User: What chemical problem does this site on a Nocardia anti-anti-sigma factor pose for a nanobody?

Reply: It mixes exposed hydrophobic strands with arginines and acidic residues. A binder has to cover the greasy surface while finding partners for the charges it shields from water. All structures and binding effects discussed here are computed, and none has been checked by experiment.

User: Here are the sequences, each numbered sequentially, with no antibody numbering scheme.

Target, possibly a single domain: MRAEGLPVHGCAGVRAVVDRDCGGECVVVWVSGEVDLCGASDFAAAIAAAQWPARRSGRMVIDLRTLSLFGAAGLHVLADIQRWCARERVRLWILADGAAVIGPLRATGLDNHLCVVGGTRPRSGG

Starting nanobody, our first reference: QVQLVESGGGLVQVGGSLRLSCVVSGSISSNNVLGWYRQAPGKRREMVADIFNDGFKIYAGSVKGRFTISRDNAKKTSYLQMNNVKPEDTGVYYCRLDDSDSYWGQGTQVTVSS

Structure prediction before any mutation:
């Protein structure tokens, strides 16, 4: 039986937008949706598109504040870009909000190698 | 115990200007972002602008060229200068601090009237 009655975990995917309009001072990668096994390639592609502009500006911001899921494949992508940024002397910021992203970062210790801002504290207005 | 208090909201005519302020009390970590968000009736809270501790700024596309975020680290204050306001700018404006945790203010109402 085809799985039409089961939840479809298709790659609803990652929507990622590379924004270079920071007055030449930064590249921002805006990321929403779910970065799981399926979405990780789109996530990696967006970051790859941002690398050249970020090398020129000296700063990359990856905004994960609207992600609903961040799995192991996404963590590998972040680990790779962290190493690239360190090698190329690009300042990397990770904007995160809530347990879906911060939890995996802390559980693996990757947050110790990244500049992560944001918390998991319950939000009254969110 | 970090607290954020917004002020400066009110009624403003289309095309006018308004300046919002947010004062942070308590300790702020060295790596931090101060931001402004807004929420119109029936809509999700959306990011408006962020300013990093070193002065780097990010704006939502809908406000670029019209709004300016700034900060005074000595006063632990962020400002949102709103110019050429539009009806769609109406909403509750919230200050936010992100460091090792996240904090919100209570909000200040901005109403753009024609």
């Amino acid at each position: 039986m085809r799985a039409e009655g089961l939840p479809v975990h298709g790659c609803a995917g990652v929507r990622a937008v590379v924004d270079r309009d920071c007055g030449g001072e930064c590249v921002v990668v805006w990321v929403s949706g779910e970065v799981d096994l399926c979405g990780a390639s789109d996530f990696a592609a967006a970051i790859a598109a941002a690398q050249w502009p970020a090398r020129r500006s000296g700063r990359m911001v990856i905004d994960l504040r609207t992600l609903s899921l961040f799995g192991a494949a996404g963590l590998h992508v972040l680990a790779d870009i962290q190493r690239w940024c360190a090698r190329e002397r690009v300042r990397l910021w990770i904007l995160a909000d809530g347990a879906a992203v911060i939890g995996p970062l802390r559980a693996t210790g990757l947050d110790n190698h990244l500049c992560v801002v944001g918390g998991t504290r319950p939000r009254s207005g969110g | 115990q970090v607290q954020l208090v917004e002020s400066g909201g009110g009624l403003v005519q289309v095309g006018g200007s308004l300046r919002l302020s947010c004062v942070v009390s308590g300790s702020i970590s060295s790596n931090n972002v101060l931001g402004w968000y807004r929420q119109a009736p029936g809509k999700r809270r959306e990011m408006v602008a962020d300013i990093f501790n070193d002065g780097f700024k990010i704006y939502a596309g809908s406000v670029k060229g019209r709004f300016t975020i700034s900060r005074d680290n000595a006063k632990k204050t962020s400002y949102l200068q709103m110019n050429n306001v539009k009806p769609e700018d109406t909403g509750v404006y919230y200050c936010r601090l992100d460091d090792s945790d996240s904090y919100w203010g209570q909000g200040t109402q901005v109403t753009v009237s024609s």

In the binder's CDR3, Asp98 lies against target Val117 and Gly118, while Ser100 grazes Arg106, Gly118 and Gly119. Is D98I+S100D neutral for binding?

Reply: No, it is predicted to be strongly detrimental. The mutant has no reliable docked position, so there are no new contacts to interpret, and neither edit can be singled out.

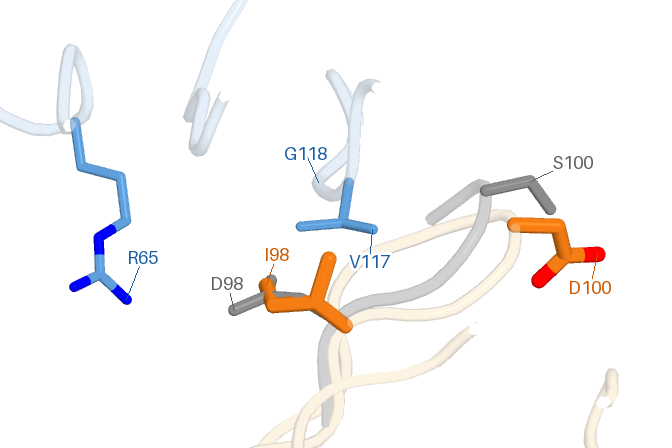
D98I+S100D overlaid on the reference pose near target Arg65, Val117 and Gly118, with old side chains gray, new ones orange and target residues blue. These views use one predicted model apiece and draw its polar contacts as dashes; the description keeps to bonds found in a majority of the models.

User: Asn31 in CDR1 hydrogen-bonds to target Arg91 and rests on Trp93 and Cys115. How would you rate N31I for affinity?

Reply: Strongly negative, by prediction. No convincing complex forms. Isoleucine cannot hydrogen-bond through its side chain, and its branched shape may fit poorly here.

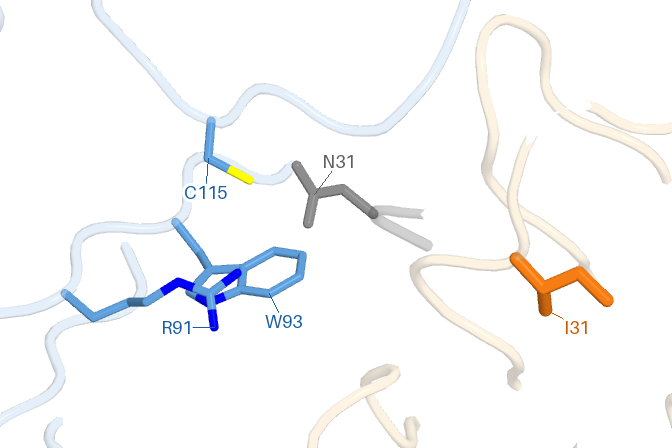
N31I overlaid on the reference pose beside target Arg91, Trp93 and Cys115.

User: Phe56 in CDR2 touches target Cys22, Glu25, Cys26 and Arg59. Does F56V improve recognition?

Reply: Yes, predicted recognition improves greatly, and this mutant becomes the reference. Val56 keeps those contacts except Cys22. It may relieve crowding there, though the contacts alone don't explain so large a gain.

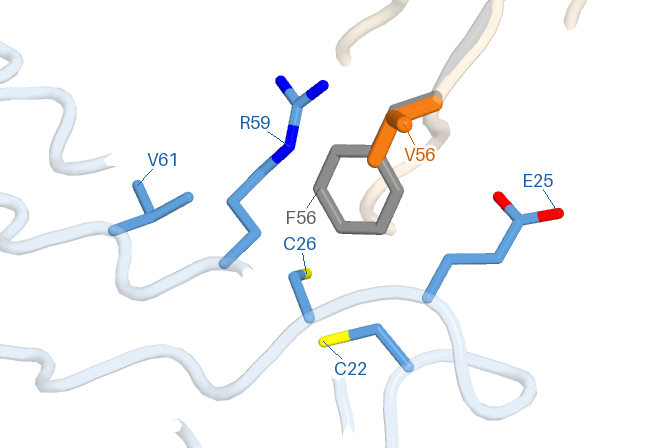
F56V among target Cys22, Glu25, Cys26, Arg59 and Val61.

User: Asn31 now leans on target Trp93 and Cys115, and binder Ser102 hydrogen-bonds to Gly119 and Arg121. Is N31G+S102G likely to make the binder stickier?

Reply: No, likely far less sticky. The model cannot place it confidently. Two glycines remove side chains and may loosen both loops.

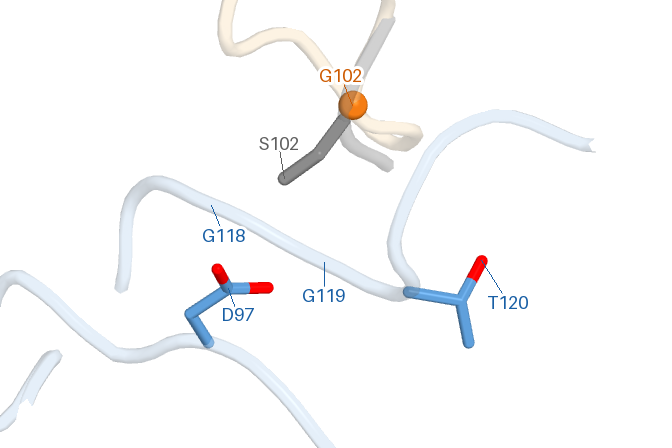
S102G near target Asp97, Gly118, Gly119 and Thr120.

User: Binder Val56 touches target Glu25, Cys26 and Arg59. Our Asp98 pairs with Arg65 and lies on Val117 and Gly118, our Ser100 backbone bonds to Arg106, and our Tyr103 packs against Arg121. Is V56Y+D98Y+S100F+Y103L neutral?

Reply: No, it is computed to be very harmful, with no dependable binding arrangement. Three new aromatic rings may be too much bulk, and a salt bridge is forfeited.

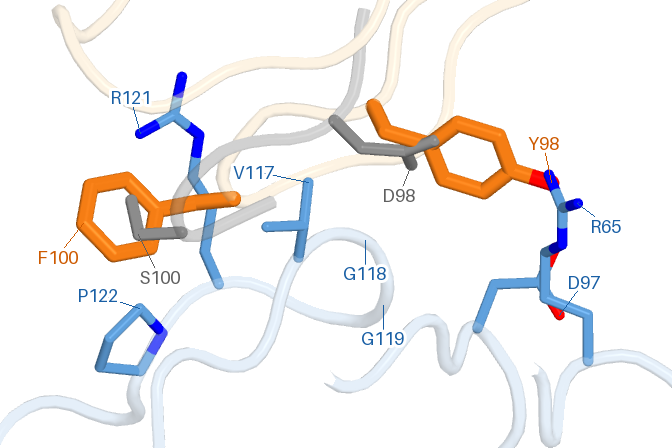
D98Y and S100F near target Arg65, Asp97, Val117, Gly118 and Arg121.

User: Binder Val33 touches target Trp93, and our Tyr59 brushes Trp30. Our Arg96 and Asp101 form salt bridges with target Asp97 and Arg121. What is your rating for V33H+Y59F+R96M+D101I?

Reply: Most likely very negative. Its placement is unresolved. Neutralizing two paired charges is a plausible cause, though the other edits may contribute.

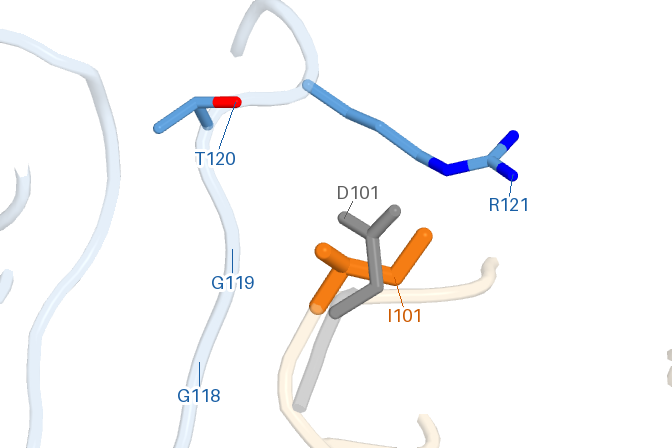
D101I overlaid on the reference pose beside target Gly118, Gly119, Thr120 and Arg121.

User: Binder Asp50 pairs with target Arg65, our Asp54 with Arg59 and Arg91, and our Arg96 with Asp97. Our Ser100 backbone bonds to Arg106. Does D50S+D54P+R96Y+S100T improve recognition?

Reply: No, predicted recognition worsens sharply, and no trustworthy pose emerges. Three charged partners disappear together, and proline may distort the CDR2 turn.

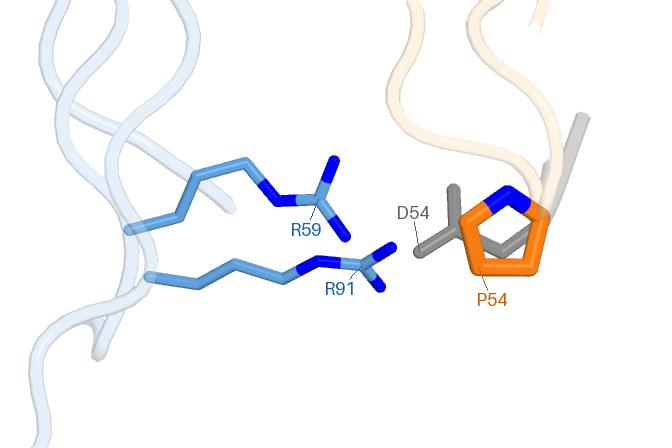
D54P overlaid on the reference pose beside target Arg59 and Arg91.

User: Binder Val56 still touches target Glu25, Cys26 and Arg59, and our Asp99 makes a backbone-to-backbone hydrogen bond with Gly118. Should V56L+D99G be stickier?

Reply: Yes, likely stickier, and it becomes the reference. Leu56 touches the same residues, and Gly99 keeps the bond, which needs no side chain. Binder Asn31 regains target Arg91, while our Asp54 loses it and our Val33 leaves Trp93. Either edit could account for the gain.

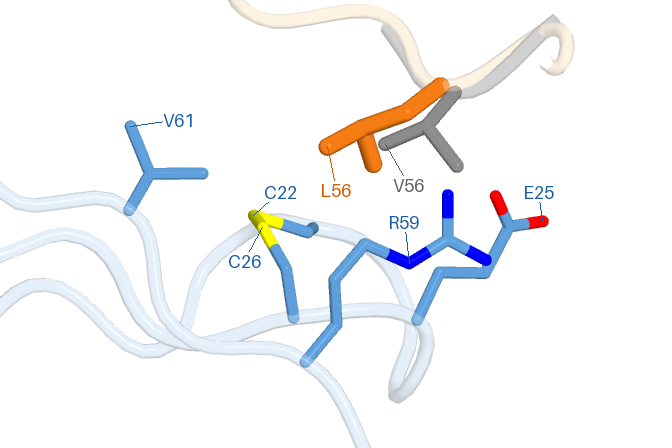
V56L among target Cys22, Glu25, Cys26, Arg59 and Val61.

User: Binder Asn31 holds target Arg91, Trp93 and Cys115, and our Leu56 lies on Glu25, Cys26 and Arg59. Is N31S+L56F neutral?

Reply: No, the prediction is strongly detrimental. Ser31 keeps only Trp93, perhaps being too short to reach Arg91. Phe56 trades Glu25 for Cys22 and Val61, and our Asp101 stops packing against Arg121. The two edits' effects can't be separated.

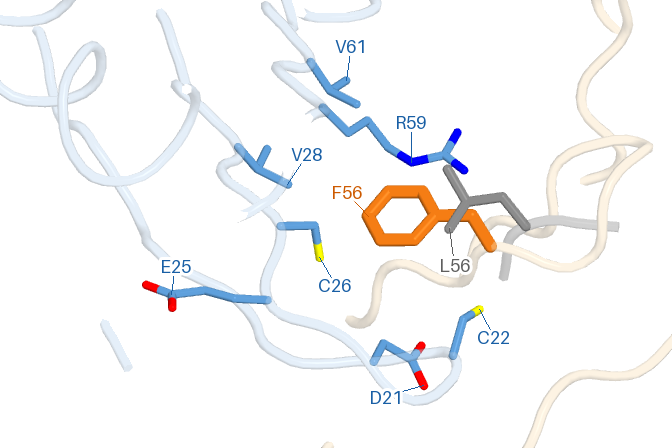
L56F near target Cys22, Glu25, Cys26, Arg59 and Val61.

User: Binder Asp50, Asp54 and Asp101 pair with target Arg65, Arg59 and Arg121, and our Leu56 also touches Arg59, Glu25 and Cys26. How does D50S+D54A+L56M+D101H rate?

Reply: Very negative, most likely. The model finds no credible docking, probably because three arginines lose their acidic partners.

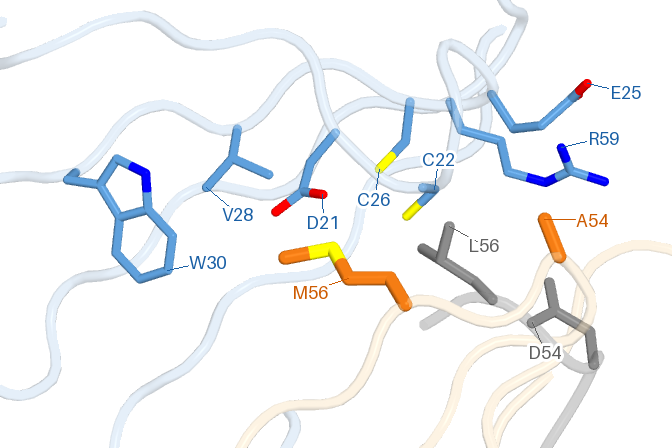
L56M and D54A near target Cys22, Glu25, Cys26, Val28 and Arg59.

User: D50T+D54N+D101I+Y103L replaces the same three aspartates, plus the tyrosine lying against target Arg121. Does recognition improve?

Reply: No, it is predicted to fall steeply, again without a reliable pose. Threonine and asparagine are polar but uncharged, which suggests that polarity alone may be insufficient opposite these arginines.

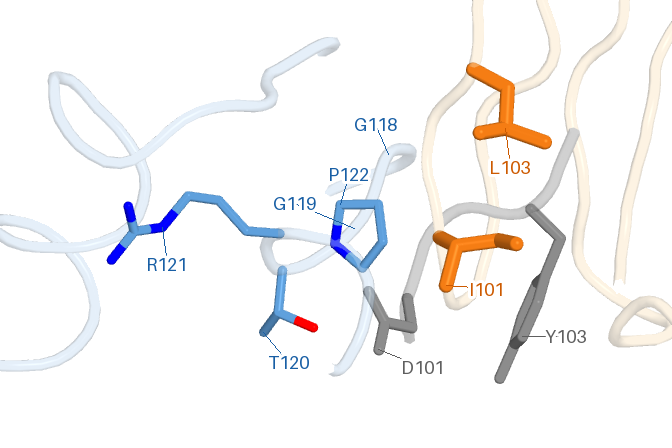
D101I and Y103L near target Gly118, Gly119, Thr120, Arg121 and Pro122.

User: Binder Asp54 forms a salt bridge with target Arg59. Would D54E make it stickier?

Reply: No, likely less sticky. Glu54 switches to Arg91 and touches Trp93, while our Asn31 loses Arg91, Trp93 and Cys115. In this setting the longer acid seems to displace Asn31, and small packing gains elsewhere don't compensate.

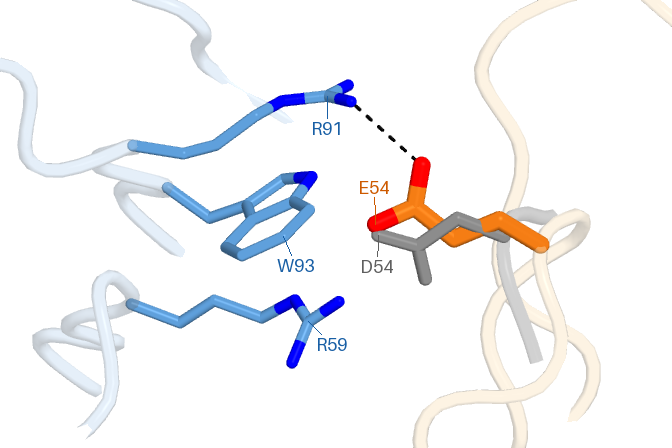
D54E beside target Arg59, Arg91 and Trp93.

User: Binder Phe52 covers target Val61, Trp93 and Leu95, and our Val33 skims Trp93, Leu95 and Val117. Is V33T+F52G neutral?

Reply: No, it is expected to be severely detrimental, with no well-defined complex. Removing the ring probably leaves the hydrophobic patch uncovered, though Thr33 may add to the damage.

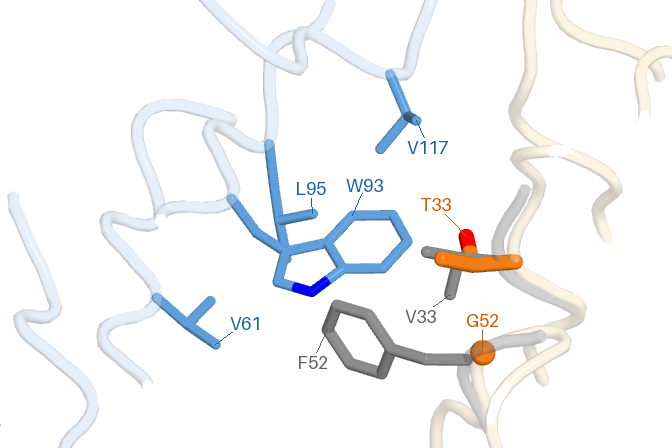
V33T+F52G overlaid on the reference pose near target Val61, Trp93, Leu95 and Val117.

User: Binder Asn31 engages target Arg91, Trp93 and Cys115, and our Gly99 backbone bonds to Gly118. Can you rate N31A+G99S?

Reply: Negative, most likely. Ser99 preserves the backbone bond, but Ala31 only grazes Trp93, Cys115 and Val117. Our Asp54 picks up Arg91, apparently without making up for the missing amide.

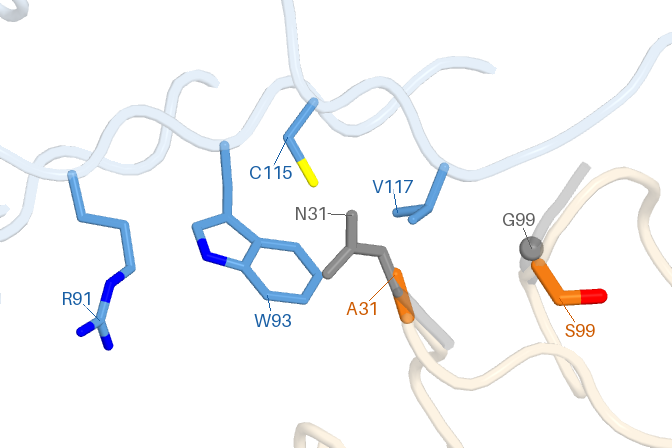
N31A+G99S, with target Arg91, Trp93, Cys115 and Val117.

User: On this reference, with Asn31 making those same contacts, does N31I improve recognition?

Reply: No, modelled recognition is much worse. Ile31 makes no lasting contact and the binder shifts. Our Ile58 leaves target Trp30, and our Lys64 and Asp98 lose salt bridges to Asp21 and Arg65. Asn31 therefore seems to help position the whole interface.

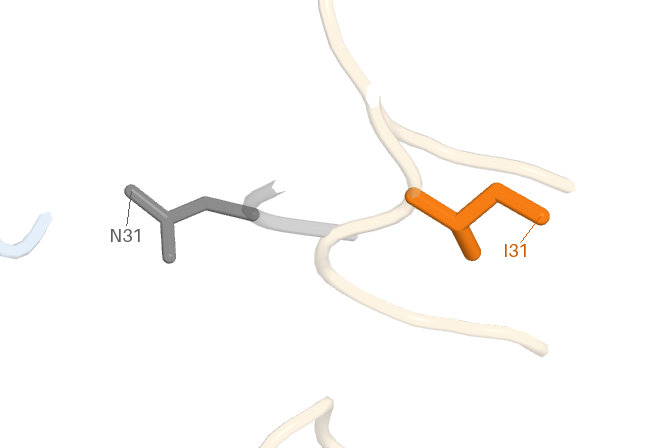
N31I with the reference binder overlaid on the new pose, where no target residue is close enough to draw.

User: Binder Leu34 has no steady target contact. Our Asp54 pairs with Arg59, our Leu56 touches Glu25, Cys26 and Arg59, and our Asp98 meets Arg65, Val117 and Gly118. Is L34M+D54E+L56F+D98L likely to be stickier?

Reply: Yes, likely stickier, making it the reference. Glu54 bridges both Arg59 and Arg91, and Phe56 adds Val61. Both touch Trp93, as does our Val33. Leu98 keeps its packing without the salt bridge, Met34 stays off the target, and our Ser102 loses its bond to Gly119. Fuller coverage of Trp93 may explain the gain, but D54E alone was unfavorable, so context matters.

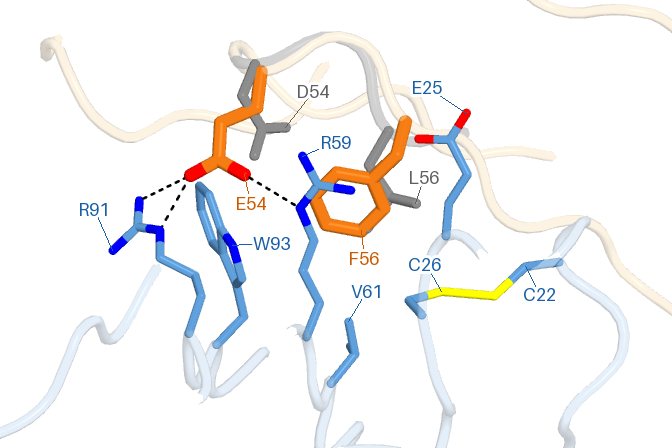
L56F and D54E near target Glu25, Cys26, Arg59, Val61, Arg91 and Trp93.

User: Binder Asn31 retains its three partners, and our Asn32 brushes target Trp93 and Val117. Our Phe56 spans Glu25, Cys26, Arg59, Val61 and Trp93, and our Gly99 bonds to Gly118. Is N31Y+N32Y+F56D+G99Y neutral?

Reply: No, it is predicted to be highly detrimental. Tyr31 hydrogen-bonds to Trp93, Tyr32 makes no steady contact, and Tyr99 keeps the backbone bond. Asp56 pairs with Arg59 but sits close to Glu25. The pose shifts, bringing our Asp50 near target Asp63 and separating our Glu54 from Arg59. Repulsion and lost packing probably both contribute.

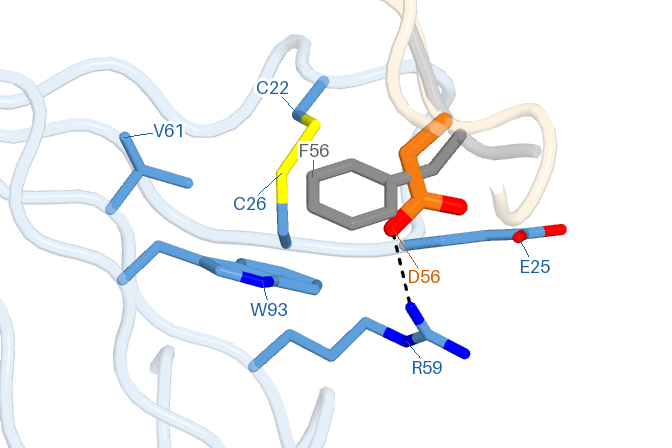
F56D near target Glu25, Cys26, Arg59, Val61 and Trp93.

User: Binder Val33 and Glu54 touch target Trp93, with Glu54 also bridging Arg59 and Arg91. Our Asp50 pairs with Arg65, and our Asp101 lies against Arg121. How does V33P+D50Y+E54I+D101S rate?

Reply: Strongly negative, most likely, with no confidently placed complex. Three acids are removed and proline may strain CDR1, so the cause can't be narrowed to one edit.

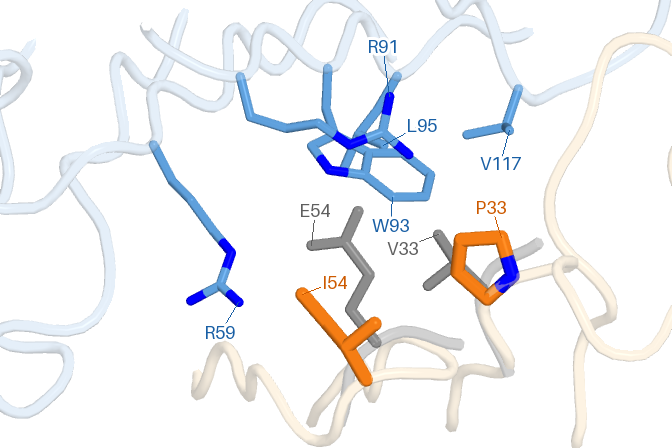
E54I and V33P overlaid on the reference pose near target Arg59, Arg91, Trp93, Leu95 and Val117.

User: Which design is best overall?

Reply: The one carrying L34M+D54E+D98L+D99G relative to the start, with position 56 back at phenylalanine. It has a confidently modelled interface and is predicted to bind far better than the starting nanobody.

Final sequence: QVQLVESGGGLVQVGGSLRLSCVVSGSISSNNVMGWYRQAPGKRREMVADIFNEGFKIYAGSVKGRFTISRDNAKKTSYLQMNNVKPEDTGVYYCRLLGSDSYWGQGTQVTVSS

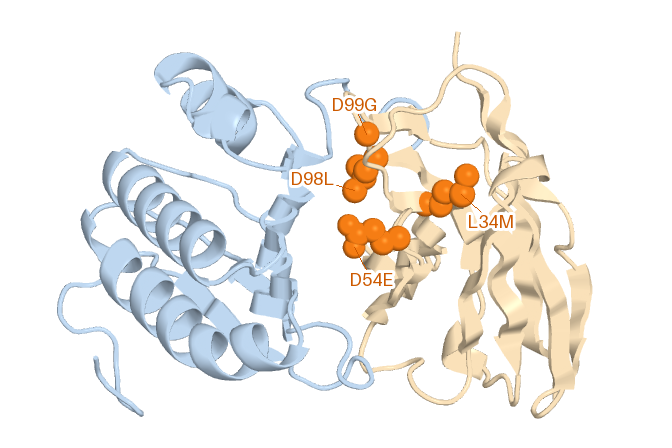
The final complex, with the target pale blue, the binder pale orange and side chains that differ from the start as orange spheres.

User: What does this target want from a binder?

Reply: The predictions favor hydrophobic cover edged with matching charges. Binder Phe52 covers target Val61, Trp93 and Leu95, while our Met47 and Ile58 cover Trp30. Position 56 accepts valine, leucine or phenylalanine, depending on its neighbors. Position 31 favors asparagine, whose amide reaches Arg91 beside Trp93.

They also favor binder acids at 50, 54 and 101, facing target Arg65, Arg59/Arg91 and Arg121, along with our Arg96 opposite Asp97 and our Lys64 opposite Asp19 and Asp21. The evidence for these charges comes from contacts and combined edits. In CDR3, leucine at 98 can lie on target Val117, and glycine at 99 suffices for the backbone bond to Gly118.

The predictions argue against replacing binder Asn31, stripping the ring from 52, placing an acid at 56 beside target Glu25, or removing several salt bridges at once.